Designing a minibinder against a DUF4625 domain-containing protein

A phenylalanine, bulky and hydrophobic, stands out on a threonine-rich strand of the target, a DUF4625 domain-containing protein from Bacteroidota. The site extends along this strand, through an aspartate-bearing loop and into the strand that follows.

Target sequence: MRYLLICLAFLIIIAGCDNRKDYFKDINKTPELKIRKGGTTVYAKNLKDSMKFRNEYYLLDYQIIDEQTDLSPSLFYRLNVLQETINLDQKTIKLYPENTGLMKAVYAVSDNYITAYDTIEITVFANLPPVAGFEVTNTQIHDPLECNINAALSYDKDAAHGGTIINYEYKINTFTITSTDNNINYIFPQQGNYNIKVRVQDDDNTWSEYKSIIYTLQ

Starting binder, 94 residues: SLDILDLLEDFDEEEIERRFGPPLKDVQVQRFKREHLKPGERIKSIEFELSVEIEEENDEVVLRFRLDVEVETPDGRIKKYRLEGPLARKKRKR

Co-folded model of the target and the binder:
């Protein structure tokens, strides 16, 4: 009888210890460091993203959850980081890549008992020129020798990173049309062969190579 | 009875501009309207320029134009055009 009560009390203690194990994990998470891409709403650990190599920085927002109010993050490890700056008032970090490739930073915050870490990995891509593409169609809207030169096939290799084409240059022999419009009309003076070239400009003001054809009009 | 080719041979850009600028501008503007201006679009601005250049490769004097046009679409967007090319040529024979 007496040993049954002792065993029951011991089982209660063991169950409490298991709950205490999970409870200590929650307590041991202070301080917490959370980092997000600047201008977004969700904090998540181990941010992974990409950027174009434009002599620019990657902007981060950070949040520290702790009972002490004056903690700040410090750079614990860096790879391919030319420079970093921290704005304590705005709680922002700027990472400046040194080159293309993987940029990695590990930030730490410590309250003298526990150190929290967060890792940021940014793949830095080269700036790439756009690619020109076009088709010529004998449309004959106003004249039998009228054609449309449609450069809508042109694309920016950086489109996944927000790159766009802002300008188009069309050359027909020695005549040049530069336009923000991705297609133009042209009435040829006569039947024959024409050297038609197109290049396009992206929002970084970089021009593509020319795509060239010899167009035979009837 | 002064011909545009005679003025071009003399490199008289200023006289070419004065005498032939307005009619050549009108020709290029009418061409632009026919080829590029869509229904409901309006020309917002036009700039026109003539220039005289020497093409050393072919030993020619060339009259060139540049027409800059801004067009406003019905929904308020701005489209920009620059048209450039030769208008007349004179060989410099030896």

Every structure and binding effect described here is computed rather than measured, and may be mistaken.

The binder's third strand, from K79 to P86, runs alongside target residues T174 to D181, while its second helix meets target I184, N185 and I187. Each variant is compared with the baseline, meaning the best design so far.

1. Y81T replaces a tyrosine in the binder's third strand that rests against target S179 and hydrogen-bonds to D181. Predicted affinity is about the same, so the baseline stands. Threonine gives up D181 but touches and hydrogen-bonds to S179, which may compensate. Backbone bonds from binder E35 to target N185 and from binder K80 to target S179 also disappear.

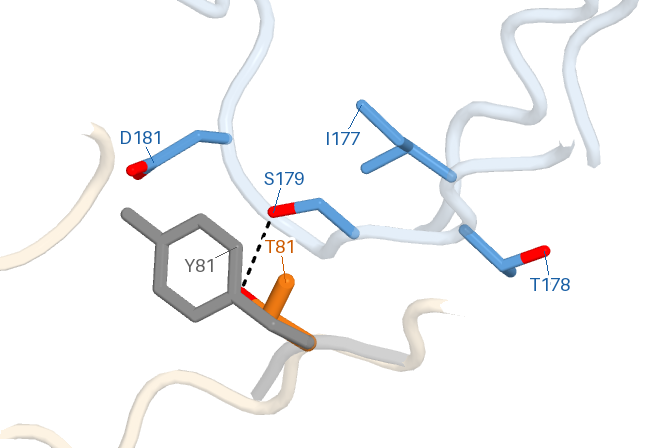
Y81T beside target I177, T178, S179 and D181, with the old side chain gray, the new one orange and target residues blue. Dashes in these pictures mark polar contacts in a single prediction; the text follows the consensus of the predictions, so the two can differ.

2. K80R alters the preceding binder residue, whose backbone hydrogen-bonds to target S179 and T180. The mutation is predicted to be harmless but brings no gain, and is not kept. Arginine makes the same bonds, as expected for contacts through the main chain, although binder Y81 loses its bond to target D181.

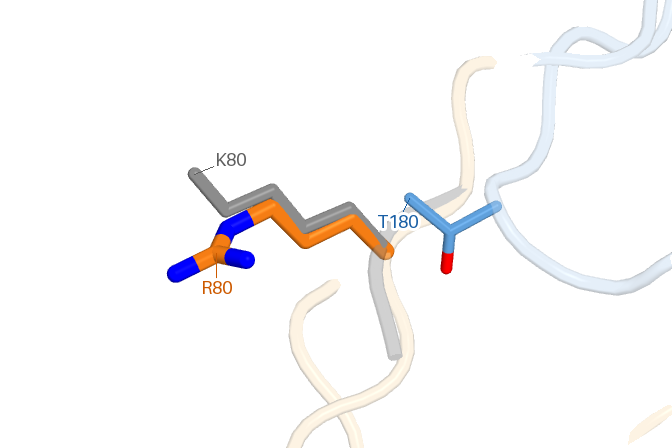
K80R shown with target T180.

3. R31L changes an arginine in the binder's second helix that only grazes target F175, Y186 and I187. Computed binding goes down, and R31 stays. Leucine makes no lasting contact with the target. Elsewhere, binder R34 gains a salt bridge to target D143, while binder Y81 loses its bond to D181. Arginine's reach may matter here, though such faint contacts explain little.

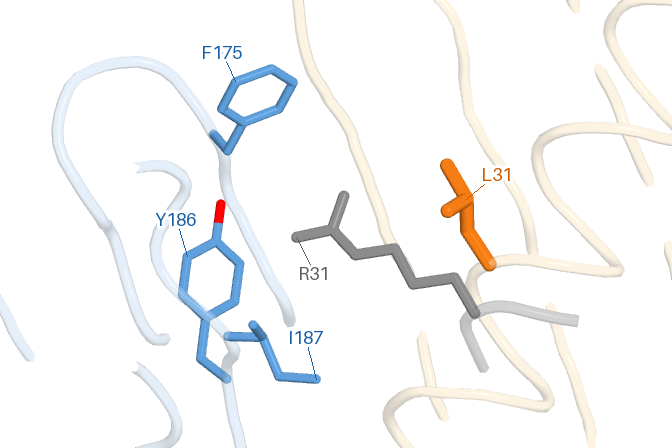
R31L near target F175, Y186 and I187.

4. F65Y adds a hydroxyl to a ring in the binder's second strand that lies against target F175. The calculation shows no clear preference, so phenylalanine remains. Tyrosine meets F175 too, suggesting that the ring supplies the contact and the hydroxyl adds little.

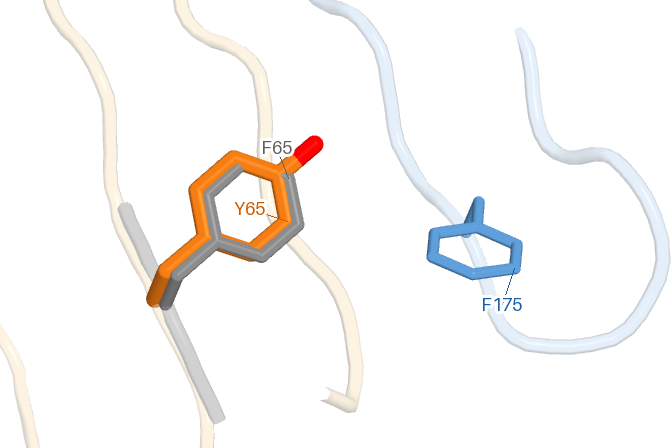
F65Y next to target F175.

5. E84R reverses a charge in the binder's third strand, where the glutamate pairs backbone to backbone with target T176. The variant underperforms badly in silico and is discarded. It cannot be placed on the target with confidence. A backbone bond alone does not explain this sensitivity; the new charge or the longer side chain may disturb the strand or its docking.

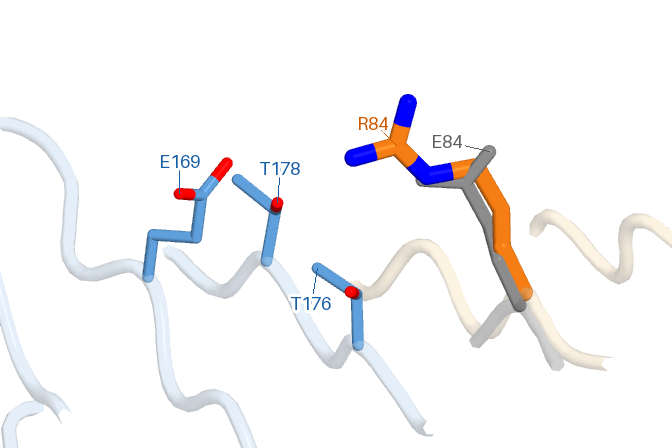
E84R with target E169, T176 and T178.

6. K80T puts a short, branched residue in place of the binder lysine whose backbone bonds to target S179 and T180. Predicted affinity is higher, and this variant becomes the baseline. The backbone bonds persist, and binder Y81 now also leans against target D181. Threonine branches at its beta carbon and tends to favor strands, so it may steady the pairing in a way that lysine and arginine do not.

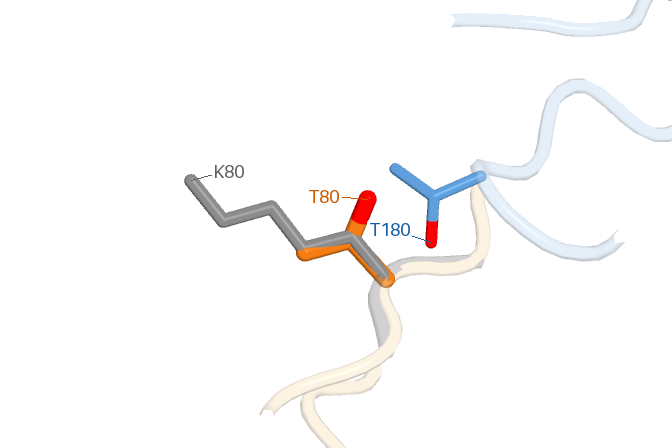
K80T alongside target T180.

7. E35S shortens a glutamate in the binder's helix that bonds through its backbone to target N185, touches I187 and hydrogen-bonds to the I187 backbone. Computed binding holds level, and the mutation is not adopted. Serine retains only the N185 bond, but its binder neighbors may make up the difference: R34 forms a salt bridge with target D143, H36 bonds to the N185 backbone, and K38 bonds to N183.

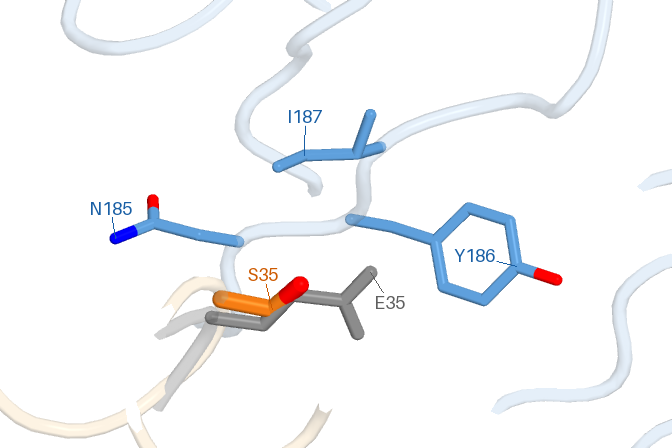
E35S facing target N185, Y186 and I187.

8. Y81T is now made in the binder carrying T80, where the tyrosine lies against both target S179 and D181 and hydrogen-bonds to the latter. This time the calculation disfavors it, and Y81 stays. Threonine again engages only S179, while binder R31 picks up contact with target F175. The tyrosine's added contact with D181 may mean there is more to lose than in variant 1. A mutation's effect can depend on its background.

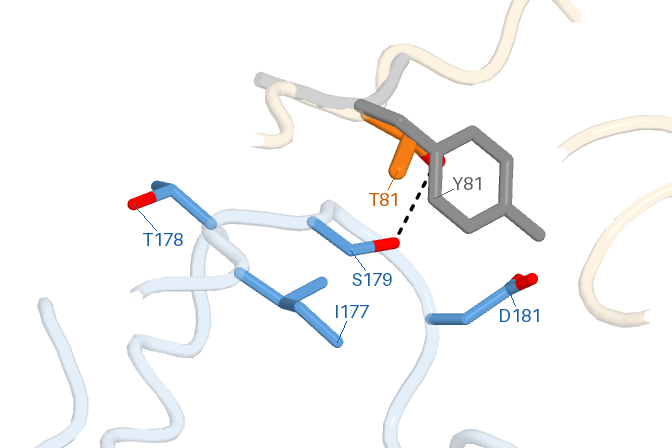
Y81T in the T80 background, with target I177, T178, S179 and D181.

9. Y81H offers a smaller, more polar ring in place of the binder tyrosine spanning target S179 and D181. Computed binding goes down, leaving the baseline as it is. Like threonine, histidine touches and bonds to S179 without engaging D181. The helix also loosens, with binder R34 leaving target I187 and binder E35 losing its bonds to N185 and I187. Aromatic character alone is apparently not enough.

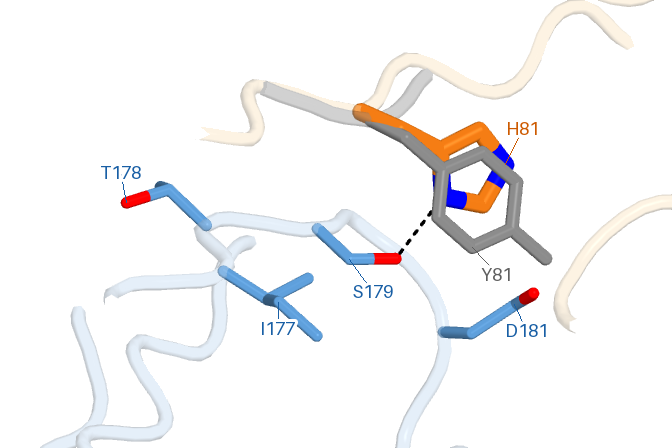
Y81H among target I177, T178, S179 and D181.

10. R34K exchanges one positive residue for another where the binder's helix rests on target I187. It is predicted to be neutral, so arginine is retained. Lysine contacts I187 as well, probably because either side chain can lay its hydrocarbon stem against the isoleucine.

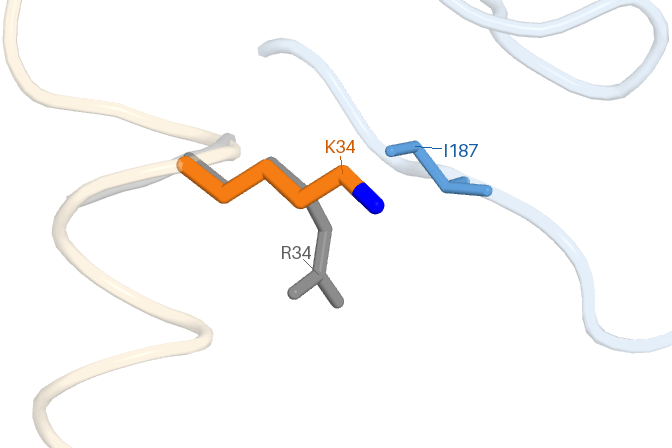
R34K beside target I187.

11. L83D introduces an acid into the binder's third strand, replacing a leucine that nestles against target F175 and I177. Predicted affinity is far lower, and the variant is dropped. The modelling yields no reliable bound arrangement. The likely reason is that aspartate both removes hydrophobic contact and sets a charge against nonpolar side chains, where it would be costly to strip of water.

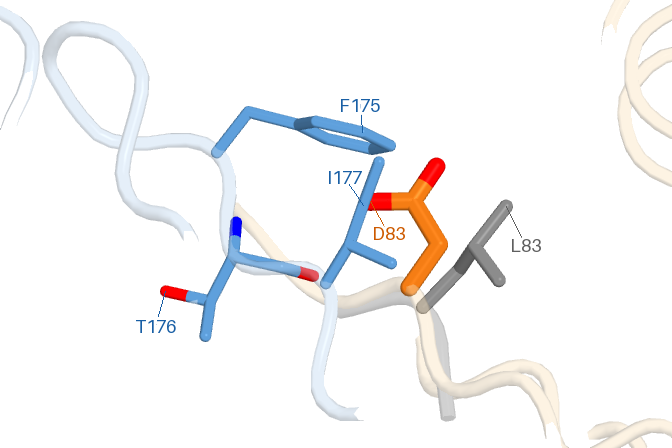
L83D laid onto the earlier design's pose, with target F175, T176 and I177.

12. R82I removes a positive charge from the binder residue whose main chain pairs with target T178. The variant performs on a par with the baseline in silico and is set aside. Isoleucine preserves the pairing, so the side chain seems to matter little. It is beta-branched like threonine, a reminder that such branching does not help at every strand position.

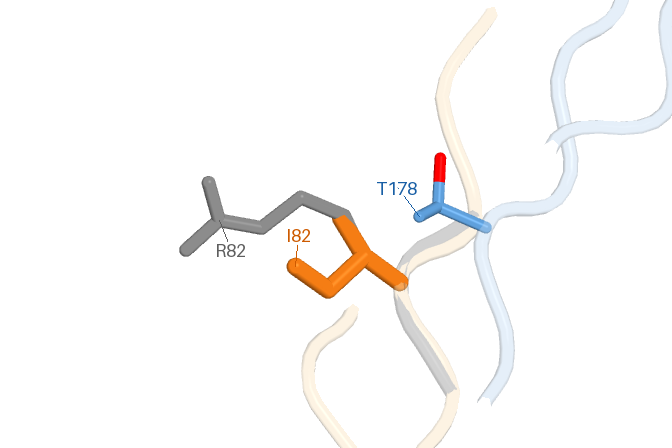
R82I opposite target T178.

13. F65Y is tested again, now with T80 present, at the binder ring that meets target F175. Computed binding is essentially unchanged, and F65 remains. Tyrosine preserves the contact, so the two rings appear interchangeable in both backgrounds.

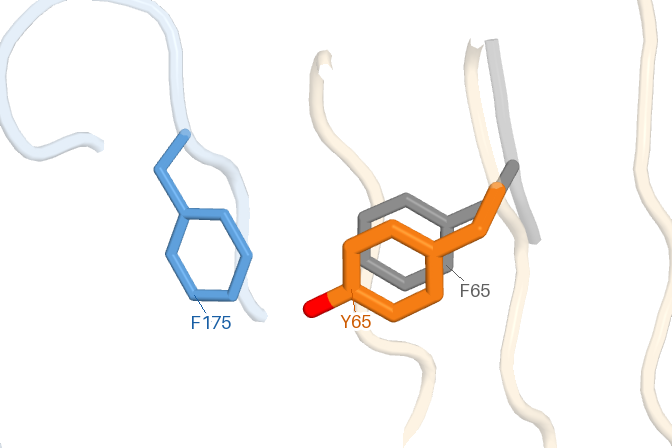
F65Y in the T80 background, next to target F175.

14. E35F places a large ring where the binder glutamate bonds to target N185 and I187 and touches the isoleucine. The mutation is predicted to be harmful and is rejected. Phenylalanine abandons those partners for target I177. Binder K38 gains bonds to target N183, but binder E41 comes close to the similarly charged D181. Since serine gives up I187 without penalty, the trouble may be that the bulky ring shifts the helix and breaks the N185 bond.

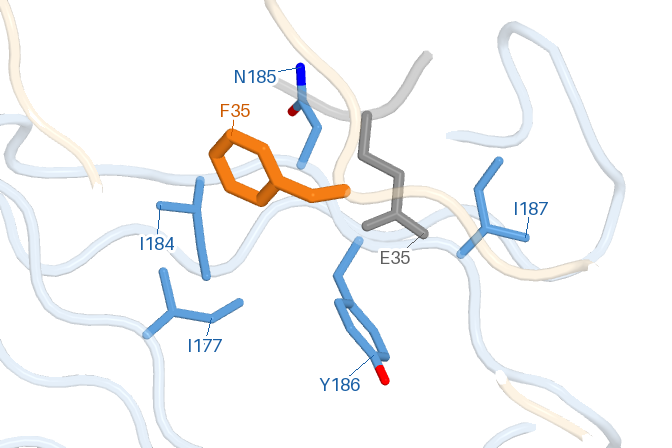
E35F with target I177, I184, N185, Y186 and I187.

15. Y81E substitutes a negative side chain for the binder tyrosine covering target S179 and D181. Computed binding goes down sharply, so the tyrosine stays. Glutamate touches and bonds to S179, but its charge sits near D181, and repulsion is a plausible cause. The helix contacts also rearrange: binder E35 loses its bonds to target N185 and I187, and binder H36 trades target I184 for I177.

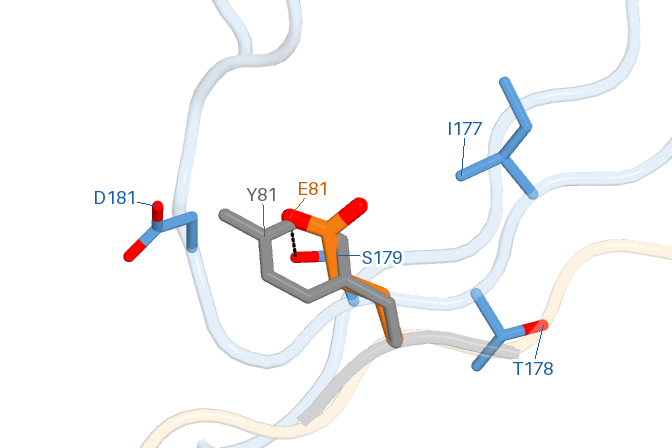
Y81E near target I177, T178, S179 and D181.

16. Y81F removes just the hydroxyl from the binder tyrosine, which contacts target S179 and hydrogen-bonds to D181. Predicted affinity scarcely moves, and the baseline is unchanged. Phenylalanine lies against both residues without the hydrogen bond. This suggests that, in this background, a six-membered ring covering the pair matters more than the hydroxyl.

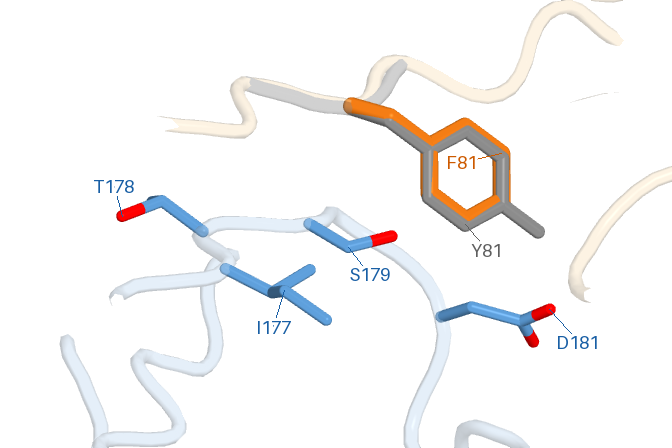
Y81F beside target I177, T178, S179 and D181.

17. Y81R brings a positive charge to the binder position whose ring lies over target S179 and D181. The calculation strongly disfavors it, and it is not carried forward. No dependable pose emerges, even though a salt bridge to D181 might seem attractive. With both charges faring poorly, the position probably calls for the shape of an uncharged ring.

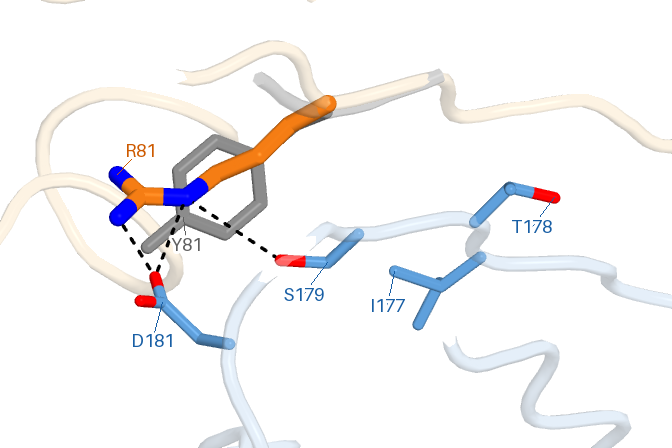
Y81R shown with target I177, T178, S179 and D181.

18. H36Q replaces a histidine in the binder's helix that, in the current baseline, leans on target I184. The variant outperforms the baseline in silico and takes its place. Glutamine lies against target N185 and hydrogen-bonds to its backbone, a job that may suit a flexible amide better than a rigid ring. Binder Y81 no longer rests against target D181, though it keeps the hydrogen bond, so that extra contact is not required for a better prediction.

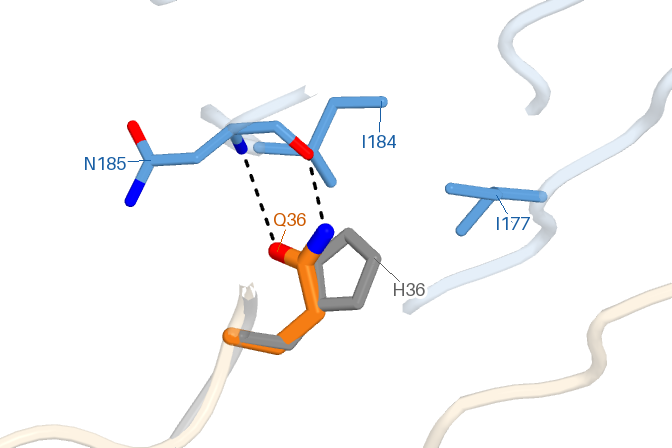
H36Q with target I177, I184 and N185.

The best design overall carries K80T and H36Q. Its predicted affinity is far higher than that of the starting binder, and its interface is modelled with confidence.

Final sequence: SLDILDLLEDFDEEEIERRFGPPLKDVQVQRFKREQLKPGERIKSIEFELSVEIEEENDEVVLRFRLDVEVETPDGRIKTYRLEGPLARKKRKR

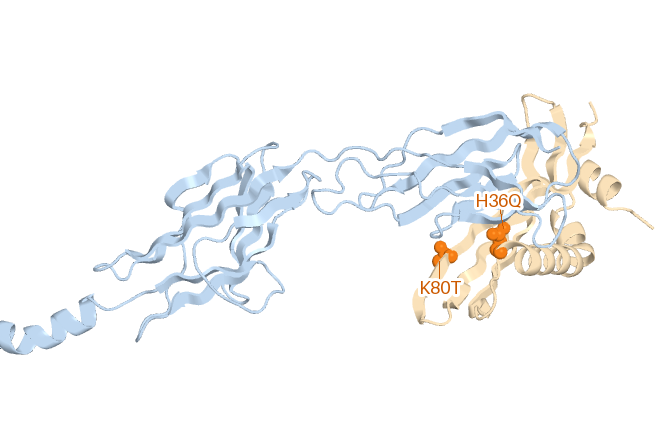
The final complex, with the target pale blue, the binder pale orange and the side chains that differ from the start as orange spheres.

The predictions favor a binder that pairs a strand with the backbone of target T176, T178 and T180. Along that binder strand, threonine is preferred at 80, arginine or isoleucine serves at 82, and glutamate is best left at 84. The hydrophobic patch of target F175 and I177 suits leucine at binder position 83 and phenylalanine or tyrosine at 65. Target S179 and D181 are best met by tyrosine or phenylalanine at 81. Binder K79 forms a salt bridge with D181 and P86 touches T174, though neither is tested by mutation.

On the binder's helix, the calculation favors glutamine at 36 to reach the backbone of target N185, glutamate or serine at 35, and arginine or lysine at 34 against I187. It also favors keeping arginine at 31, which bonds to target Y186 in the final model.

The largest predicted losses come from aspartate at 83, arginine at 84 and either glutamate or arginine at 81. The predictions also advise against leucine at 31, phenylalanine at 35 and, with T80 in place, threonine or histidine at 81.